# Redesigning an antibody Fv against an ester cyclase

The target is the ester cyclase from *Neoroseomonas eburnea*: MARIRAAFPDWREEIEEVVFEADRIVVRYVSTGTQDGPFLDRPPSGAKVRVDGISIFRIADGRIAEQWCLIDDLAFFQQIRQGAG

The starting Fv, numbered sequentially along each chain, was: VH: DVQLQESGPSLVKPSQTLSLTCSVTGDSIERGIWSWIRKFPGNRLEYMGFVIGDIFVYYNPSLKSRISITRDTSKNQYYLDLNSVTTEDTATYYCANLYLDYWGQGTLVTVSA VL: DIVLTQSPATLSVTPGNSVSLSCRASQSVSNYLHWYQQKSHESPRLLIKYASTLESGIPSRFSGSGSGTDFTLSINSVETEDFGMYFCQQTGGNNMTFGGGTKLEIK

Predicted structure:
Amino acid sequence: MARIRAAFPDWREEIEEVVFEADRIVVRYVSTGTQDGPFLDRPPSGAKVRVDGISIFRIADGRIAEQWCLIDDLAFFQQIRQGAG
Amino acid sequence: DVQLQESGPSLVKPSQTLSLTCSVTGDSIERGIWSWIRKFPGNRLEYMGFVIGDIFVYYNPSLKSRISITRDTSKNQYYLDLNSVTTEDTATYYCANLYLDYWGQGTLVTVSA
Amino acid sequence: DIVLTQSPATLSVTPGNSVSLSCRASQSVSNYLHWYQQKSHESPRLLIKYASTLESGIPSRFSGSGSGTDFTLSINSVETEDFGMYFCQQTGGNNMTFGGGTKLEIK
């Protein structure tokens, strides 16, 4: 998390959908940011990225006990390589 | 037992930013899911948004351009900032967990010149 | 946005009688509908989650039913401590919304 914010100071993740089922919370979200710093040995590009993701949280005793996530890394890296496609 | 307490100004002028703090005791906020709700005069409730972890935020679309929900796990607090307030933002503000089974006492914020 | 319409707006009842409160959703929320009680000068309290599941510590005279768009909160043999506001809330859409509330008052 700290590494992404160093390169993308405006990084944010916004939940688009929430599903509540038993002890699970499923969120579909979008991560956005602008590459204003170096990231993975790539210089600042000014690229504006928009990346979809899904996280599943298991809740126990009112707390997050587990998290599983899937993020569209390919779209993320393609947008960085293309310099704000 | 988990307890939540709102704090902040009771009076805010139009166009300013309304900033509230929720202090949580009895458990760490690190793994919780924390929300803000408000109750307008006339008993209408509006779910404002929540934060999961450090960075996952949900905001009510009607507030999306003006709202920020953040947290500080070292102080065991989370925060509401509502920008560019008008008299229509006058309401009692509550902090609560996502499942709304733990609520703060509420704090009345009046927006008036 | 999913609109929740609660009816009636005010319900007057003599303690000991039973009542039902209605919440209707503008589109299906499946069973993702929850009921809250708020007494004067208090914070809301969760009563029923997922349409019909009674929250721990809530008296068994409260019950919930319904699915999709039509939901009911029932109170069998109303007690004096039950008077106050009742709100439904949905979590089945992208935003979470509340109904306008029903005031339960003594007849």
């Amino acid at each position: 998390m700290a590494r992404i914010r160093a390169a993308f100071p405006d990084w944010r993740e916004e939940i688009e959908e929430v599903v509540f089922e038993a002890d699970r919370i499923v969120v579909r979200y979008v991560s956005t940011g602008t590459q204003d710093g170096p990231f993975l040995d790539r210089p600042p590009s000014g690229a504006k990225v928009r990346v979809d993701g899904i996280s599943i949280f298991r809740i126990a005793d009112g707390r997050i006990a587990e998290q599983w996530c899937l993020i569209d890394d390919l779209a993320f890296f393609q947008q960085i390589r293309q310099g704000a496609g | 037992d988990v307890q939540l307490q709102e704090s902040g100004p009771s009076l805010v002028k139009p166009s300013q930013t309304l900033s509230l703090t929720c202090s949580v005791t009895g458990d760490s906020i690190e793994r919780g899911i924390w929300s803000w709700i408000r109750k307008f005069p006339g008993n209408r409730l509006e779910y404002m948004g929540f934060v999961i972890g450090d960075i996952f935020v949900y905001y009510n679309p009607s507030l999306k351009s003006r709202i920020s929900i953040t947290r500080d796990t070292s102080k065991n607090q989370y925060y509401l900032d509502l920008n560019s307030v008008t008299t229509e933002d006058t309401a009692t503000y509550y902090c609560a967990n996502l499942y709304l089974d733990y609520w703060g006492q509420g704090t009345l914020v009046t927006v008036s010149a | 946005d999913i609109v929740l319409t609660q009816s009636p707006a005010t319900l007057s009842v003599t303690p000991g009688n039973s009542v039902s409160l209605s919440c209707r959703a503008s589109q299906s929320v499946s069973n993702y509908l929850h009921w809250y009680q708020q007494k004067s000068h208090e914070s809301p309290r969760l009563l029923i989650k997922y349409a019909s599941t009674l929250e721990s510590g809530i008296p068994s005279r409260f019950s919930g039913s319904g699915s999709g768009t039509d939901f009911t909160l029932s109170i069998n043999s109303v007690e004096t401590e039950d008077f106050g506001m009742y709100f439904c809330q949905q979590t089945g859409g992208n935003n979470m919304t509340f109904g306008g509330g029903t005031k339960l008052e003594i007849k």

All structures and outcomes here were computed by a predictive model, and none was measured in a binding experiment.

## Design 1: light-chain Y32->K

Light-chain Y32, in CDR-L1, packed against target F20 and hydrogen-bonded to the F20 backbone and to target E21. With lysine in its place, predicted affinity increased, and this design became the parent sequence.

K32 kept the backbone hydrogen bond and formed a salt bridge with E21, while heavy-chain L98 gained contact with target I25. Pairing the glutamate with a positive charge probably outweighed the lost ring packing.

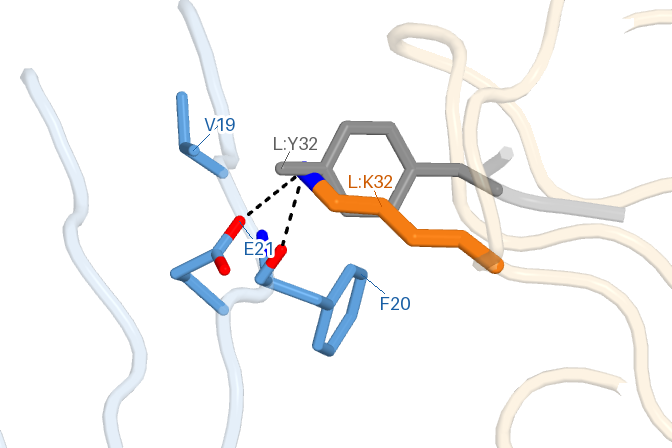
Light-chain Y32->K beside target V19, F20 and E21, with the old side chain gray, the new one orange and target residues blue. In every panel, a dashed line is a polar contact in that particular model; the text follows the consensus of the predictions, so the two can differ.

## Design 2: heavy-chain D54->Q

Heavy-chain D54, in CDR-H2, only grazed R5 on a target helix. Changing it to glutamine was predicted to be neutral, so the parent sequence stayed.

Q54 found no stable partner. An acid near an arginine can look valuable, but this pair was apparently too loosely associated for the charge to matter.

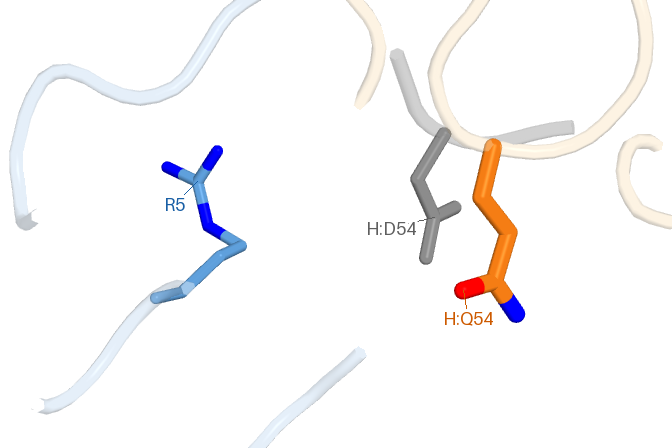
Heavy-chain D54->Q near target R5.

## Design 3: light-chain G93->Y

Light-chain G93, in CDR-L3, made marginal contact with target V18. Tyrosine left computed binding about the same and was not kept.

The new ring made no lasting contact with the target. A large side chain generally helps only when it has a surface to cover.

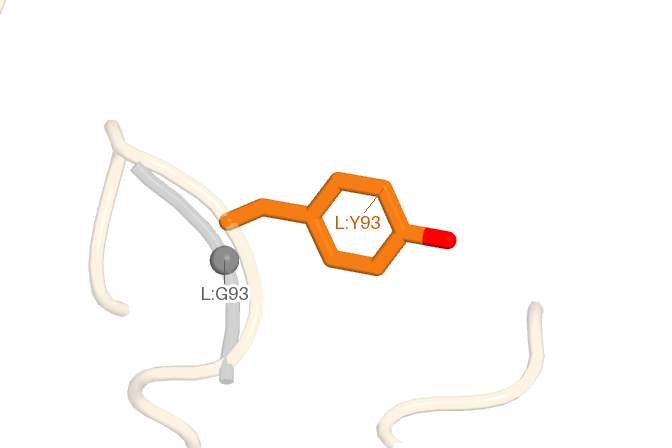
Light-chain G93->Y, with no target residue near enough to be drawn.

## Design 4: heavy-chain L98->R

Heavy-chain L98, in CDR-H3, rested against target F20 and I25. The arginine mutation was predicted to be deleterious and was discarded.

The model could not place this antibody reliably, so its contacts are unknown. A plausible explanation is that arginine would have to shed water to sit against these hydrophobic residues, a cost that leucine largely avoids.

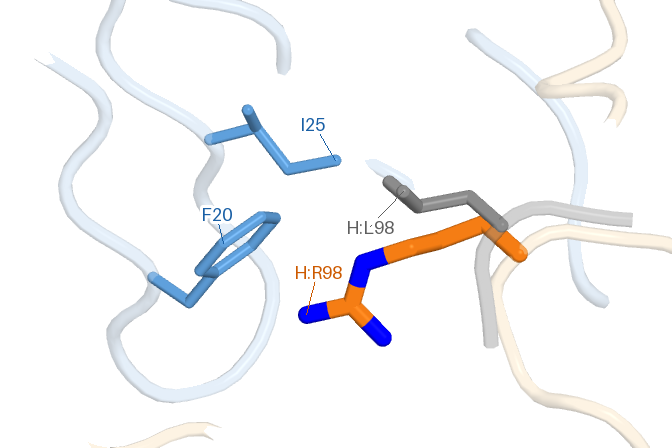
Heavy-chain L98->R with target F20 and I25.

## Design 5: heavy-chain D27->G/I55->V

Heavy-chain D27, in CDR-H1, formed a salt bridge with target R63, and heavy-chain I55, in CDR-H2, lay against target E13. The double mutant ranked level with the parent sequence, and neither change was retained.

G27 scarcely reached R63. V55 still packed on E13 and added a backbone-to-backbone hydrogen bond with it. Either the salt bridge contributed little or the new bond offset its loss; the paired mutations cannot separate these readings.

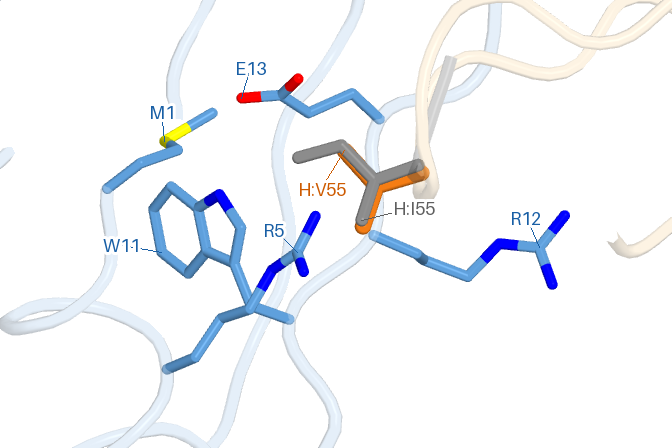
Heavy-chain I55->V with target M1, R5, W11, R12 and E13.

## Design 6: heavy-chain Y58->M

Heavy-chain Y58, in CDR-H2, packed against I15 on a target strand. With methionine, predicted affinity was essentially unchanged, and tyrosine stayed.

M58 covered I15 too, while heavy-chain I33 and I52 picked up contacts with target I59 and I64, respectively. Position 58 seemed to need a nonpolar surface more than an aromatic ring or a hydroxyl.

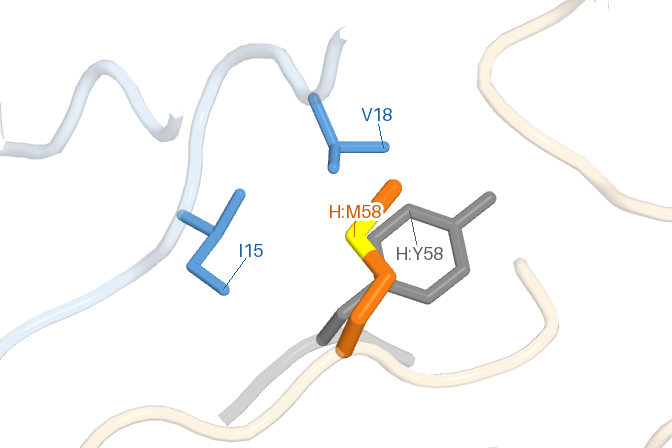
Heavy-chain Y58->M beside target I15 and V18.

## Design 7: heavy-chain Y58->L

The same tyrosine, lying on target I15, was next replaced by leucine. This too was predicted to be neutral and was set aside.

L58 reached both I15 and V18 of the target. Elsewhere, heavy-chain F50 shifted from target I15 to F20, heavy-chain V57 lost its backbone bond to I15, and other hydrophobic contacts came and went. The packing appeared to be redistributed without net benefit.

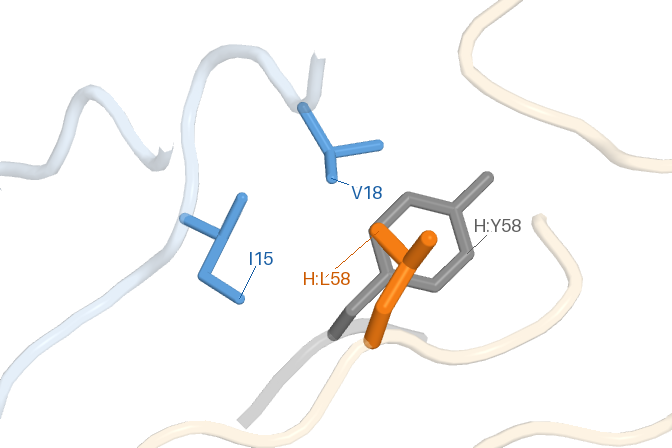
Heavy-chain Y58->L beside target I15 and V18.

## Design 8: heavy-chain R31->K/V57->F

Heavy-chain R31, in CDR-H1, leaned on target R63 and bonded backbone to backbone with target I64. Heavy-chain V57, in CDR-H2, made the same kind of bond with target I15. Mutating both barely moved computed binding, and the parent sequence stood.

K31 lost the R63 contact but kept the I64 bond, and heavy-chain F57 bonded to the backbones of target E13 and I15. Such bonds use atoms these amino acids share, which may explain the tolerance.

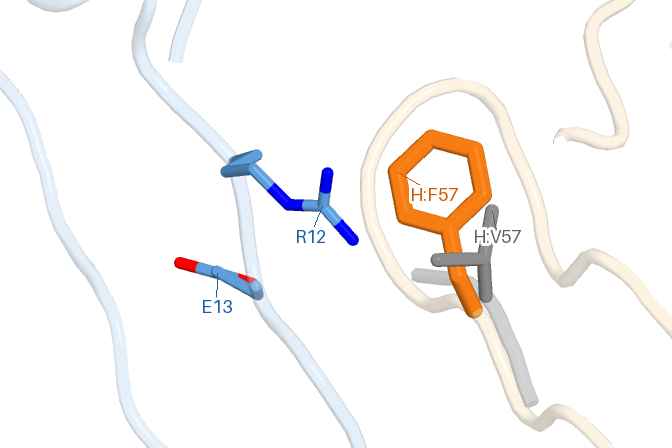
Heavy-chain V57->F near target R12 and E13.

## Design 9: heavy-chain Y99->N

Heavy-chain Y99, in CDR-H3, packed on target I59. The asparagine variant ranked about the same as the parent sequence and was not adopted.

The short, polar N99 had no persistent target contact. Since losing the ring cost nothing evident, its contact with I59 was probably peripheral.

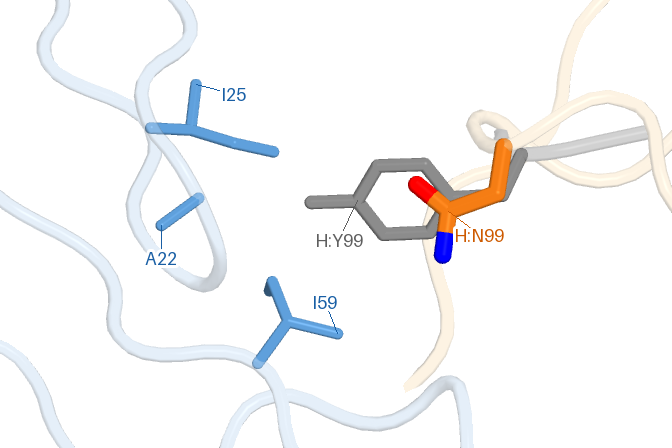
Heavy-chain Y99->N with target A22, I25 and I59.

## Design 10: light-chain K32->N

Light-chain K32 held a salt bridge with target E21 and a hydrogen bond to the target F20 backbone. On mutation to asparagine, computed binding went down, so lysine remained.

N32 hydrogen-bonded to E21 and to the backbone of target A22, giving up both the ion pair and the F20 bond. Light-chain N94 also lost its bonds to the target backbone at E16 and V18. Since lysine outranked both tyrosine and asparagine, its combination of charge and reach likely suited this site.

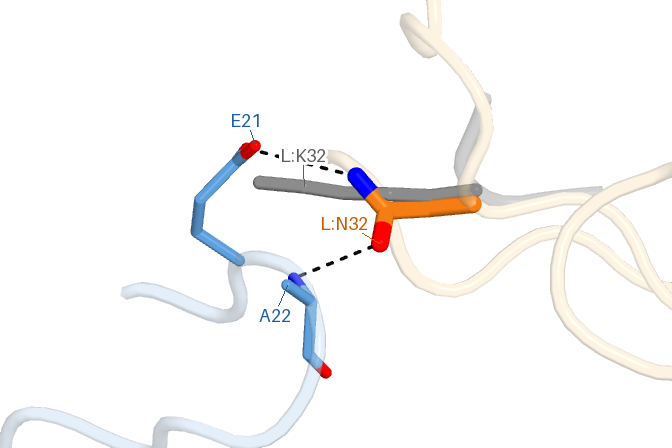
Light-chain K32->N near target E21 and A22, with the old binder superimposed on the new pose.

## Design 11: heavy-chain Y99->K

Heavy-chain Y99, against target I59, was this time changed to lysine. Predicted affinity held steady, and the mutation was dropped.

K99 did not settle against the target. Positive charge was tolerated here, unlike at heavy-chain 98, perhaps because this side chain could stay in water.

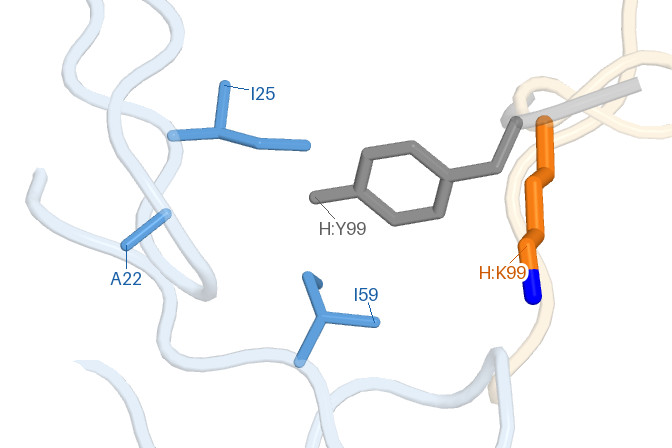
Heavy-chain Y99->K with target A22, I25 and I59.

## Design 12: heavy-chain G32->P/F50->S

Heavy-chain G32, in CDR-H1, brushed target G62, while heavy-chain F50, in CDR-H2, packed on target I15. The double mutant ranked worse, and both mutations were discarded.

No trustworthy binding pose emerged. Proline could have distorted a loop that relied on glycine's flexibility, and serine could have left a gap beside I15. Neither was tried alone, so the cause remains uncertain.

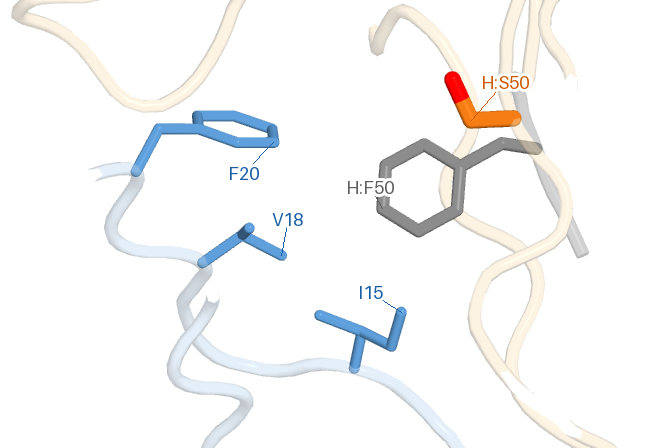
Heavy-chain F50->S with target I15, V18 and F20.

## Design 13: heavy-chain Y99->I

Isoleucine offered a branched hydrophobic alternative to heavy-chain Y99 on target I59. The effect was predicted to be neutral, leaving the parent sequence unchanged.

I99 only skimmed target I59 and G62. With polar, charged and aliphatic replacements all ranking alike, this position appeared to carry little of the interface.

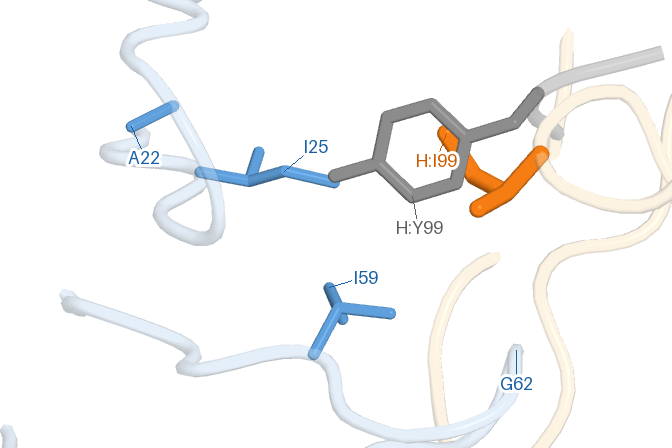
Heavy-chain Y99->I with target A22, I25, I59 and G62.

## Design 14: heavy-chain I55->R/Y99->M

Heavy-chain I55 lay against target E13, and heavy-chain Y99 against target I59. With arginine and methionine installed together, the antibody was predicted to bind more tightly, and it became the parent sequence.

R55 formed a salt bridge with E13 and packed on target M1. M99 had no consistent contact, although light-chain Y50 gained packing on target A22. The earlier indifference of position 99 makes arginine the likelier contributor, but neither mutation was isolated.

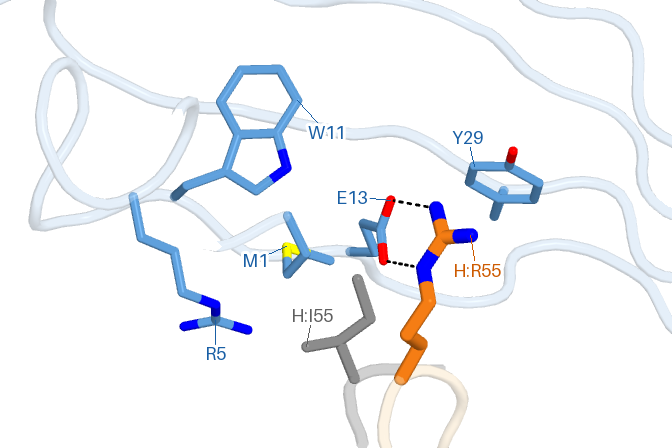
Heavy-chain I55->R with target M1, R5, W11, E13 and Y29.

## Design 15: light-chain N94->S

Light-chain N94, in CDR-L3, packed on target E17 and hydrogen-bonded to the target backbone at E16 and V18. Serine produced no clear change in predicted affinity and was not carried forward.

S94 sustained none of these interactions, so the contacts do not explain the result. Exposed hydrogen bonds may be worth little when water can replace them.

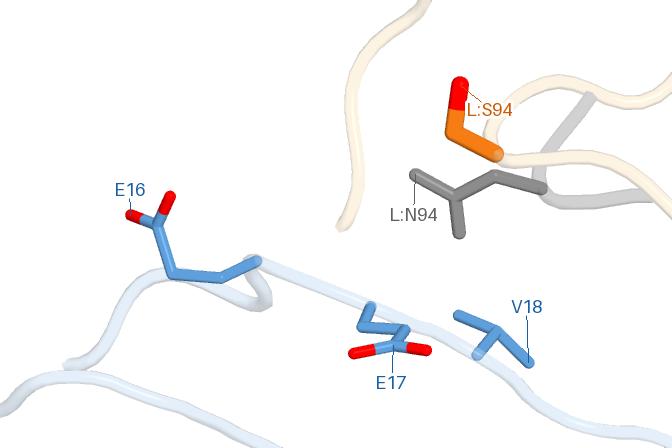
Light-chain N94->S alongside target E16, E17 and V18.

## Design 16: heavy-chain R31->K

Heavy-chain R31, bonded through its backbone to target I64, was now mutated alone. The lysine variant ranked alongside the parent sequence, which kept its arginine.

K31 preserved the bond. As in design 8, the backbone seemed to matter more than which basic side chain it carried.

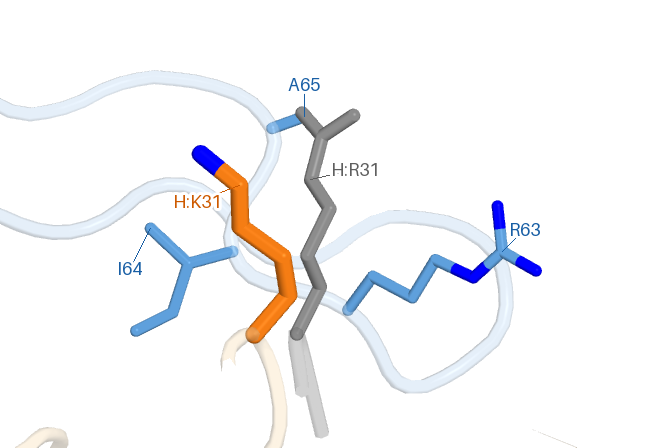
Heavy-chain R31->K beside target R63, I64 and A65.

## Design 17: heavy-chain F56->L

Heavy-chain F56, in CDR-H2, packed against target I15, Y29 and F57. Replacing it with leucine was predicted to be beneficial, and the mutation was kept.

L56 retained those partners and also packed on target E13. The smaller, branched side chain may have fitted these strands better than a flat ring. Heavy-chain R55 lost its salt bridge with E13, so the improvement did not depend on keeping that pair. It instead hydrogen-bonded to the target W11 backbone and lay against target R5, despite their like charges.

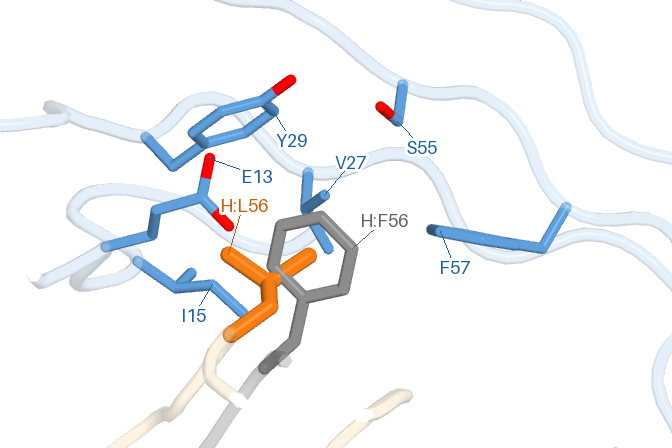
Heavy-chain F56->L among target E13, I15, V27, Y29, S55 and F57.

## The resulting antibody

Design 17 was the best overall, combining light-chain Y32->K with heavy-chain I55->R/F56->L/Y99->M. It ranked far better than the starting antibody, and its interface was predicted with confidence.

Its sequence was: VH: DVQLQESGPSLVKPSQTLSLTCSVTGDSIERGIWSWIRKFPGNRLEYMGFVIGDRLVYYNPSLKSRISITRDTSKNQYYLDLNSVTTEDTATYYCANLMLDYWGQGTLVTVSA VL: DIVLTQSPATLSVTPGNSVSLSCRASQSVSNKLHWYQQKSHESPRLLIKYASTLESGIPSRFSGSGSGTDFTLSINSVETEDFGMYFCQQTGGNNMTFGGGTKLEIK

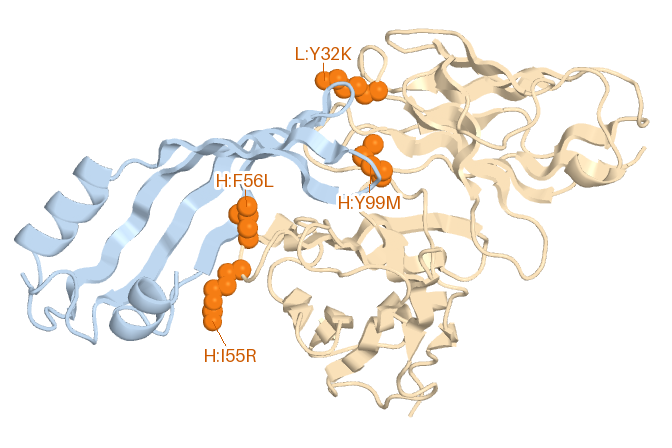
The whole final complex, with the target pale blue, the binder pale orange and side chains that differ from the start as orange spheres.

## What this target wants from a binder

The predictions favor hydrophobic side chains over the target's nonpolar strand residues. Leucine at heavy-chain 56 suited target I15, Y29 and F57 better than phenylalanine. Heavy-chain F50 and Y58 also covered I15, with methionine or leucine acceptable at 58. Heavy-chain L98 and light-chain T91 and M96 surrounded target F20.

Around that packing, they favor lysine at light-chain 32, pairing with target E21, and probably arginine at heavy-chain 55, although its partners varied. Backbone bonds from heavy-chain 57 to target E13 and I15, and from heavy-chain 31 to target I64, survived the side-chain changes tried there. Heavy-chain K64 formed salt bridges with target E14 and E16, but its contribution was untested. Heavy-chain 54 and 99 and light-chain 93 and 94 showed little preference among the residues sampled.

The predictions argue against arginine at heavy-chain 98, asparagine in place of light-chain K32, and the heavy-chain combination G32->P/F50->S.